Client: Which surface does the nanobody cover on this GatB/YqeY domain-containing protein from Anaerolineae?

Target: MNTQTQEPIRERLKIGLKAAMKARQHEVVSVLRSALSAIDNAEAVPLDASMVAVVGRLNEVARKELSEEQMRAIVQTEVDALKSSIADYQTLGKAEEAEQLQTQWEALNQYLF

Starting nanobody: EVQLVESGGGLVQAGDSLRLSCTASGRTISNKDVAWFRQAPGKEREFVSVILVRLDVADYADSVRGRFSISADSAKNTVYLQMNSLKPEDTAVYYCAVLRDKNVPYLDGRENYGHWGQGTQVTVSS

Predicted structure:
């Protein structure tokens, strides 16, 4: 996995998600879905009364496209949250729960290199 | 508050194709995850296919992979299941459903879905 030569991180995450679904790696599916959803939510234009619907092309508001750097920052935030949760569970002596989160952290973190 | 209605079922011969529709009302499906399940007589409801509509990512049960294709048309608030090369063992009532919570561990677990439609019968004769 690498960011310098090819697909944006979003596309690489989607490819990984499809592979995890076929392999029935449920915890990996969960974390990759979460990361992709966070990217998608960041691109959404917030709805309010002044921005509802394109009616007769009157309001052609484009979605905010995220740069690769912005998408990577969102993924980094998800990775950091996992790391913090792992530390919390380890402090509480909940080693099994921490190990499950470790699997998710490894699966997601690889996309940042 | 979302209601799903399946349509497009019928009686066909082995080898035929059929397209099912799952039309939603009450809420848009553009940010929903929608699945097809099927239930043959005397069997439990089993997973067929799922589409993560916003992400445009799909998956299939092994028994239908390569023969069935799931897609969504958000403008029509509809999910389609294109079923090709139909076999007698595809005979079932087909249901669509919406994933209740995006933080579920399994996408193929029927217990994670709600807002089930009424179902549409597909019968494949040999």

Consultant: A mostly helical face, where lysines and arginines surround the hydrophobic L17, M21 and L36. Numbering is sequential along each chain, with no antibody scheme. All structures and outcomes here are computed, and none is measured.

Client: The first round changes binder V to A at position 50, L to R at position 99 and P to L at position 105. Is predicted binding weaker or stronger?

Consultant: Weaker, with no reliable pose. In the parent, the best design so far, CDR2's V50 makes no steady contact, while CDR3's L99 and P105 only graze target R33 and H26. Such sparse contacts leave the loss unexplained.

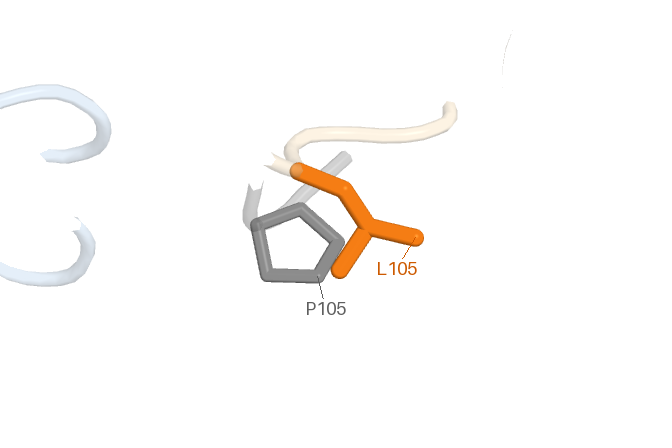
P to L at position 105, overlaid on the parent's pose with no target residue nearby; close-ups show old side chains gray, new ones orange and target residues blue. Only one of the repeated predictions is pictured each time, with dashes for its possible hydrogen bonds; the text goes by what most predictions agree on, which may be fewer bonds.

Client: Classify the predicted effect on binding of L to Y at position 52 with L to Q at position 55.

Consultant: Decreased, and the pose becomes uncertain. In CDR2, L52 rests against target R33, while L55 touches L36 and hydrogen-bonds to K14 through backbone. Bulkier or more polar side chains may fit poorly here.

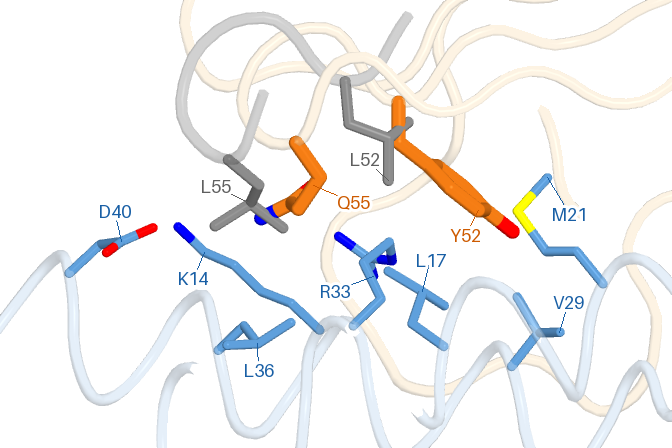
L to Y at position 52 and L to Q at position 55, near target K14, R33 and L36.

Client: R to I at position 54, A to V at position 58 and Y to N at position 106 leave predicted binding about equal. True or false?

Consultant: False; it is worse, with no dependable pose. The parent's R54 forms a salt bridge with target D40, A58 brushes M21 and Y106 leans on H26. No single replacement can be blamed.

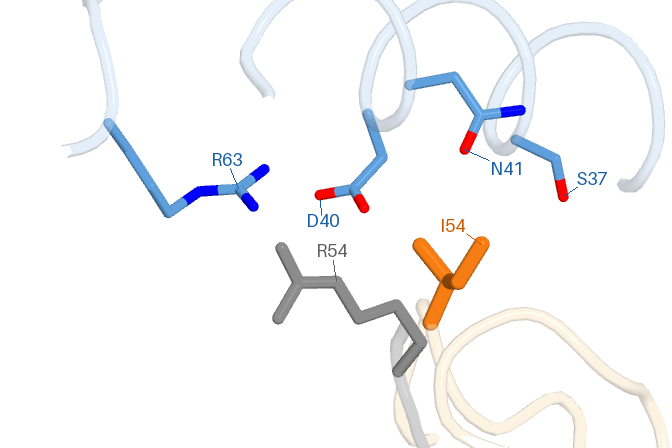
R to I at position 54, near target D40 and R63.

Client: With L to F at position 107, is predicted binding weaker or stronger?

Consultant: Much stronger, most likely, so this variant becomes the parent. In CDR3, L107 lies against target R33, whereas F107 lies against R24, and binder Y60 gains a backbone hydrogen bond to R24. The flat ring plausibly suits arginine's long, flat-tipped side chain.

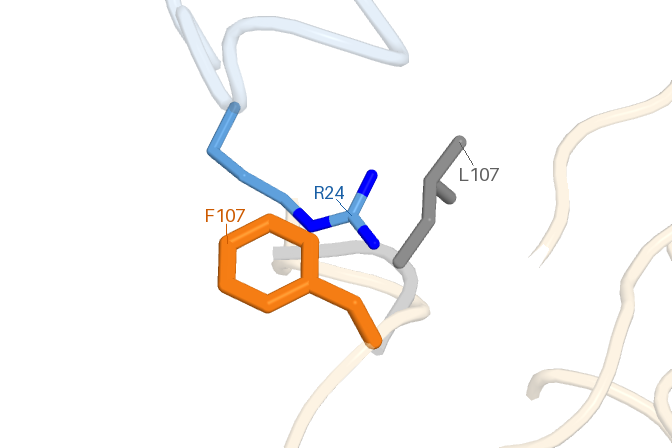
L to F at position 107 beside target R24, with the old binder overlaid on the new pose.

Client: How do the predictions classify L to Q at position 52 with V to L at position 104?

Consultant: Predicted binding is greatly decreased, without a credible pose. L52 now nestles against target M21 and R33, while CDR3's V104 hardly reaches H26. I suspect the polar amide beside methionine, though the pair isn't separated.

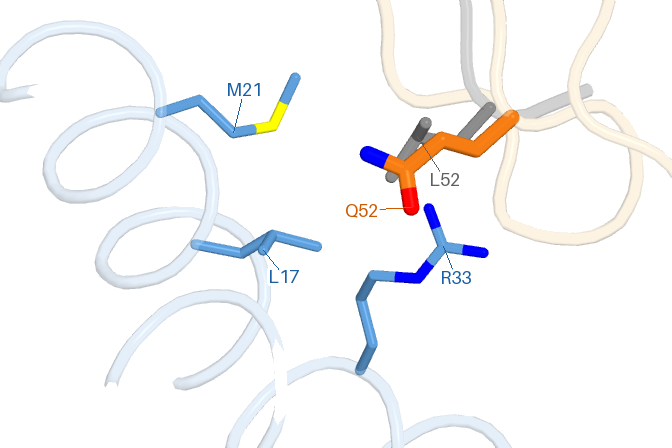
L to Q at position 52, near target L17, M21 and R33.

Client: Is predicted binding about equal with R to A at position 54 and K to P at position 102?

Consultant: Yes, and the parent stays. A54 gives up the salt bridge to target D40. P102 barely reaches R33, losing lysine's packing but also its like-charge proximity, and F107 picks up H26. The bridge looks dispensable, although these effects could cancel.

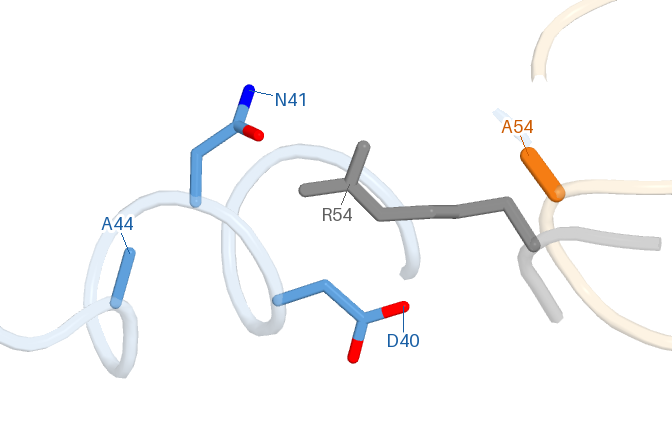
R to A at position 54, near target D40 and N41.

Client: Is predicted binding weaker or stronger with D to W at position 33, D to E at position 59 and V to L at position 104?

Consultant: Probably weaker. In CDR1, W33 trades a salt bridge with target R33 for packing against M21, V29 and R33. E59 keeps M21 but swaps its R24 bridge for contacts with K22, and Y60's hydrogen bond goes. L104 still only skims H26. Added packing apparently cannot replace the charge pairs.

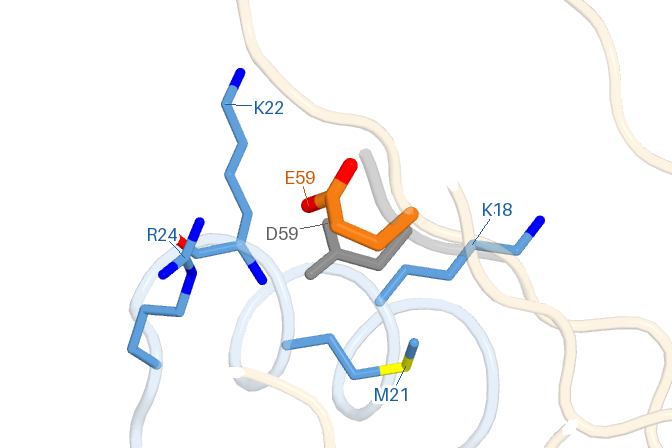
D to E at position 59, near target M21, K22 and R24.

Client: Classify L to E at position 52 alone.

Consultant: A large predicted decrease, with no trustworthy pose. Leucine contacts target M21 and R33. Glutamate might seem a partner for the arginine, but burying a charge beside methionine is probably costly.

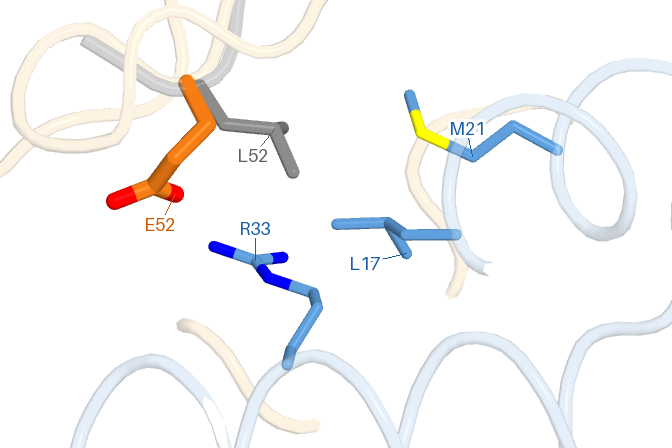
L to E at position 52, overlaid on the parent's pose near target M21 and R33.

Client: L to K at position 55 matches the parent in predicted binding. True or false?

Consultant: False; it is far worse, and its placement is unclear. Lysine would bring positive charge where leucine meets target L36, close to K14 and R33. The site appears to prefer a hydrophobic side chain.

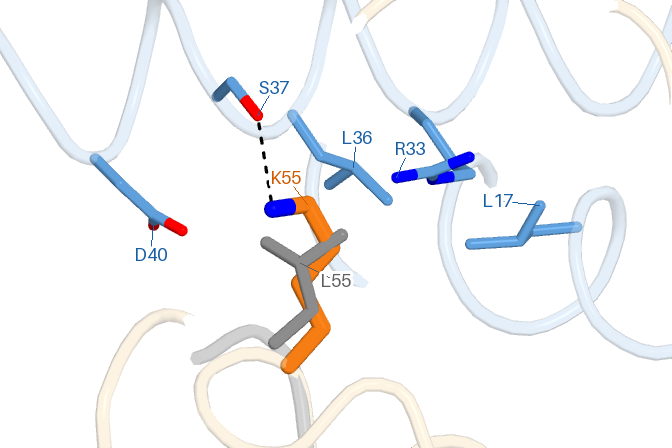
L to K at position 55, near target R33, L36 and D40.

Client: Is V to I at position 34 with L to K at position 99 expected to weaken or strengthen binding?

Consultant: Strengthen it, most likely, and both carry forward. Neither position, in CDR1 and CDR3 respectively, steadily touches the target before or after. Binder P105 gains target V29, while Y60 loses its bond to R24. The benefit may be indirect, through loop shape.

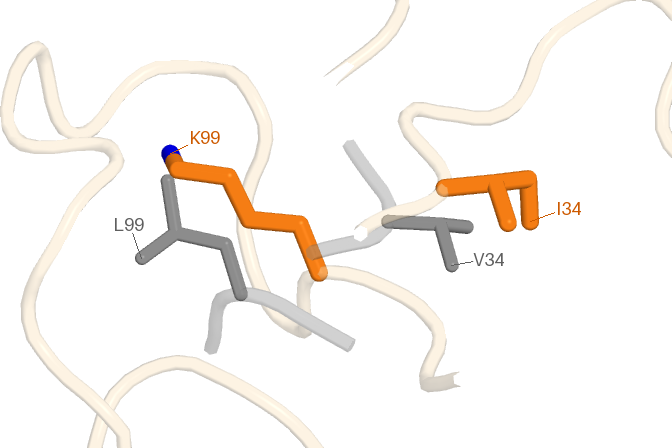
V to I at position 34 and L to K at position 99, with no target residue close enough to draw.

Client: Classify V to D at position 104, Y to R at position 106 and N to D at position 112.

Consultant: Predicted binding is increased, and all three enter the parent. Within CDR3, R106 keeps tyrosine's contact with target H26, and positions 104 and 112 still lack steady partners. F107 leaves V29 and, with binder D108, settles against R24. Extra negative charge may suit this basic face, but the credit is shared.

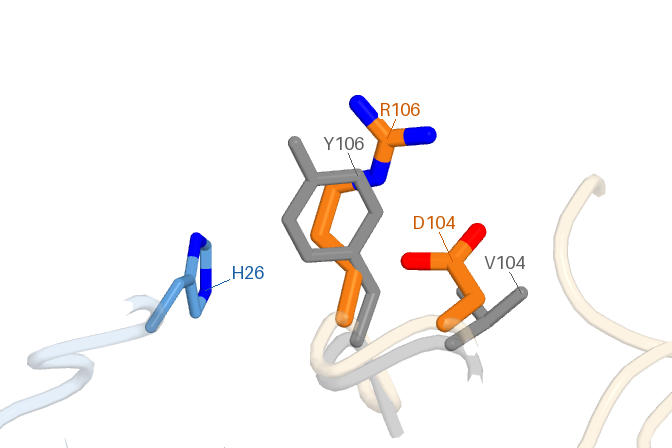
Y to R at position 106 and V to D at position 104, with target H26.

Client: Are predictions about equal for L to G at position 52, L to Y at position 55 and F to Y at position 107?

Consultant: No, far worse, and no pose is convincing. Glycine removes the side chain touching target M21 and R33. The tyrosines add bulk by L36 and a hydroxyl where F107 meets M21 and R24. Any of these could hurt.

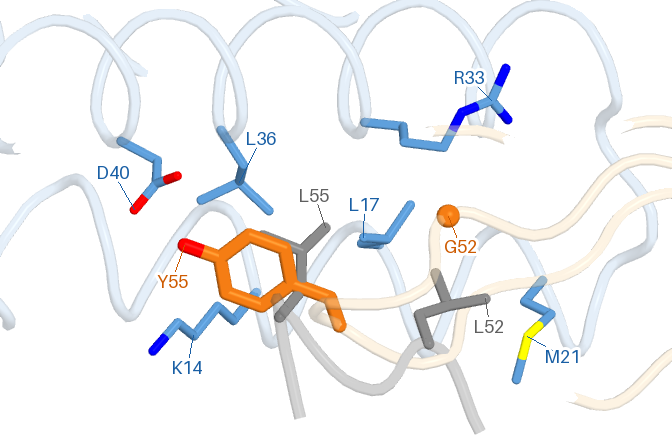
L to G at position 52 and L to Y at position 55, near target M21, R33 and L36.

Client: Is modelled binding weaker or stronger with K to W at position 99 and F to E at position 107?

Consultant: Much weaker, most likely, with the pose unresolved. Tryptophan removes a like charge near target R33, but glutamate sacrifices the ring against M21 and R24. That lost packing is a plausible cause.

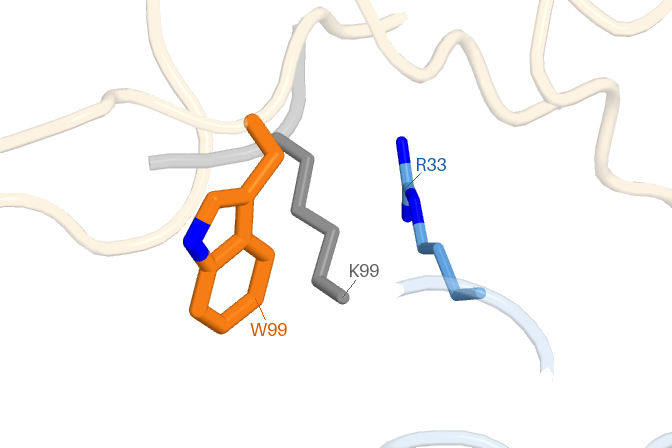
K to W at position 99, overlaid on the parent's pose near target R33.

Client: Classify A to K at position 58 with D to E at position 59.

Consultant: Predicted binding is decreased, and the pose shifts. In CDR2, position 58 still just grazes target K18. E59 abandons M21 and the R24 salt bridge to pair with K22. Both glutamate variants lose that bridge, suggesting aspartate's shorter reach fits better.

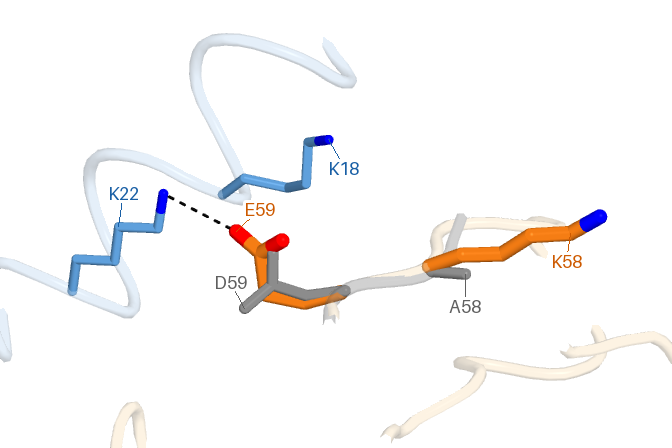
A to K at position 58 and D to E at position 59 near target K18 and K22, with the old binder overlaid on the new pose.

Client: L to R at position 52, L to A at position 55 and D to M at position 59 leave predicted binding about equal. True or false?

Consultant: False; it is far worse, lacking a reliable pose. Arginine brings like charge toward target R33, alanine offers L36 less surface, and methionine cannot form the salt bridge to R24. Each could contribute.

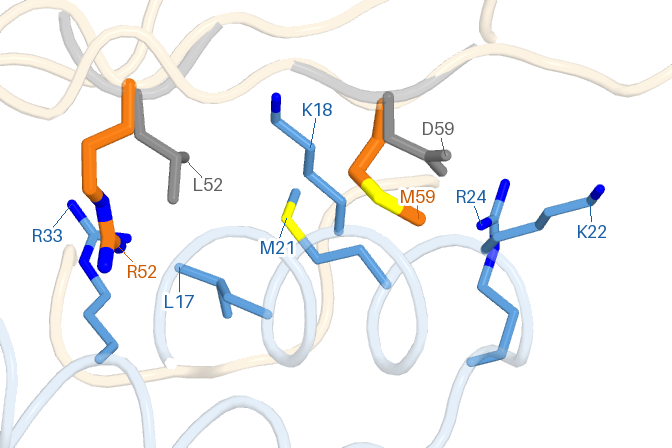
L to R at position 52 and D to M at position 59, overlaid on the parent's pose near target M21, R24 and R33.

Client: Does K to D at position 99 with R to S at position 106 make predicted binding weaker or stronger?

Consultant: Far weaker, most likely, with no clear placement. Aspartate should ease repulsion near target R33, so charge alone doesn't explain it. Serine may be too short to reach H26 as arginine does.

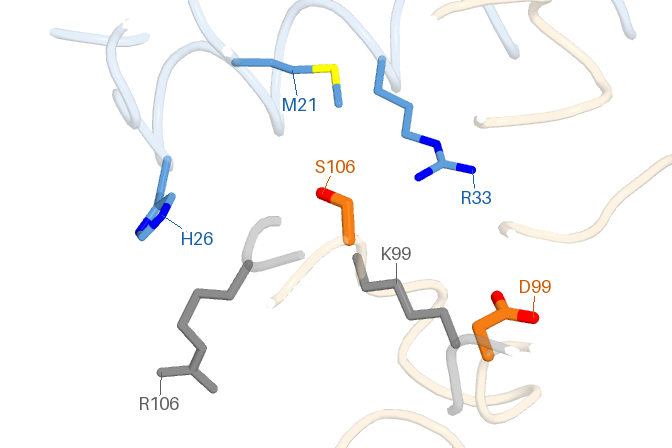
K to D at position 99 and R to S at position 106, overlaid on the parent's pose near target H26 and R33.

Client: Classify V to P at position 50.

Consultant: Predicted binding is greatly decreased, and the pose is in doubt. Valine only brushes target M21, so proline may instead distort the strand leading into CDR2.

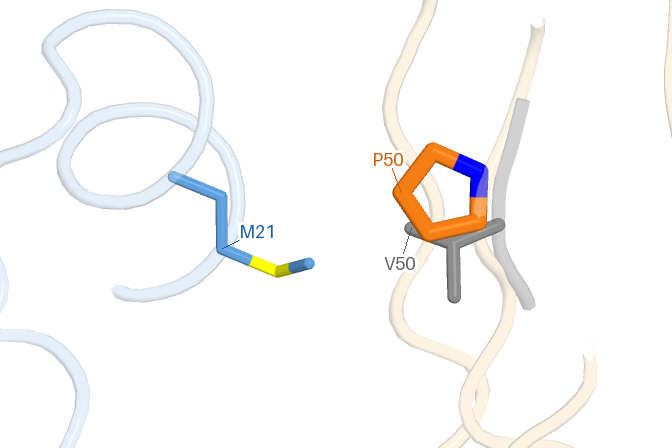
V to P at position 50, overlaid on the parent's pose near target M21.

Client: Which design is best overall?

Consultant: The one carrying I34, K99, D104, R106, F107 and D112. Its modelled interface is confident, and it is predicted to bind far better than the start.

Final nanobody: EVQLVESGGGLVQAGDSLRLSCTASGRTISNKDIAWFRQAPGKEREFVSVILVRLDVADYADSVRGRFSISADSAKNTVYLQMNSLKPEDTAVYYCAVKRDKNDPRFDGREDYGHWGQGTQVTVSS

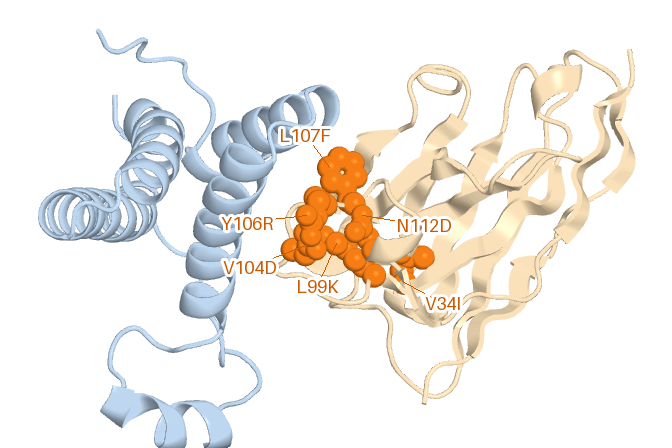
The final complex, with the target pale blue, the binder pale orange and changed side chains as orange spheres.

Client: What does this target want from a binder?

Consultant: The predictions favor hydrophobic packing flanked by acidic residues. Binder L52 covers target M21 and R33, L55 meets L36, V57 meets K14, L17 and K18, and F107 lies against M21 and R24. Binder D33 pairs with target R33, and D59 and D108 with R24. P105 and a large residue at 106 cover H26, while R54's bridge to D40 seems optional.

They disfavor charge at 52 or 55, proline at 50 and, less certainly, replacing D59 or stripping the ring from 107. An opposite charge nearby appears to be no reason to give up a well-fitted hydrophobic side chain.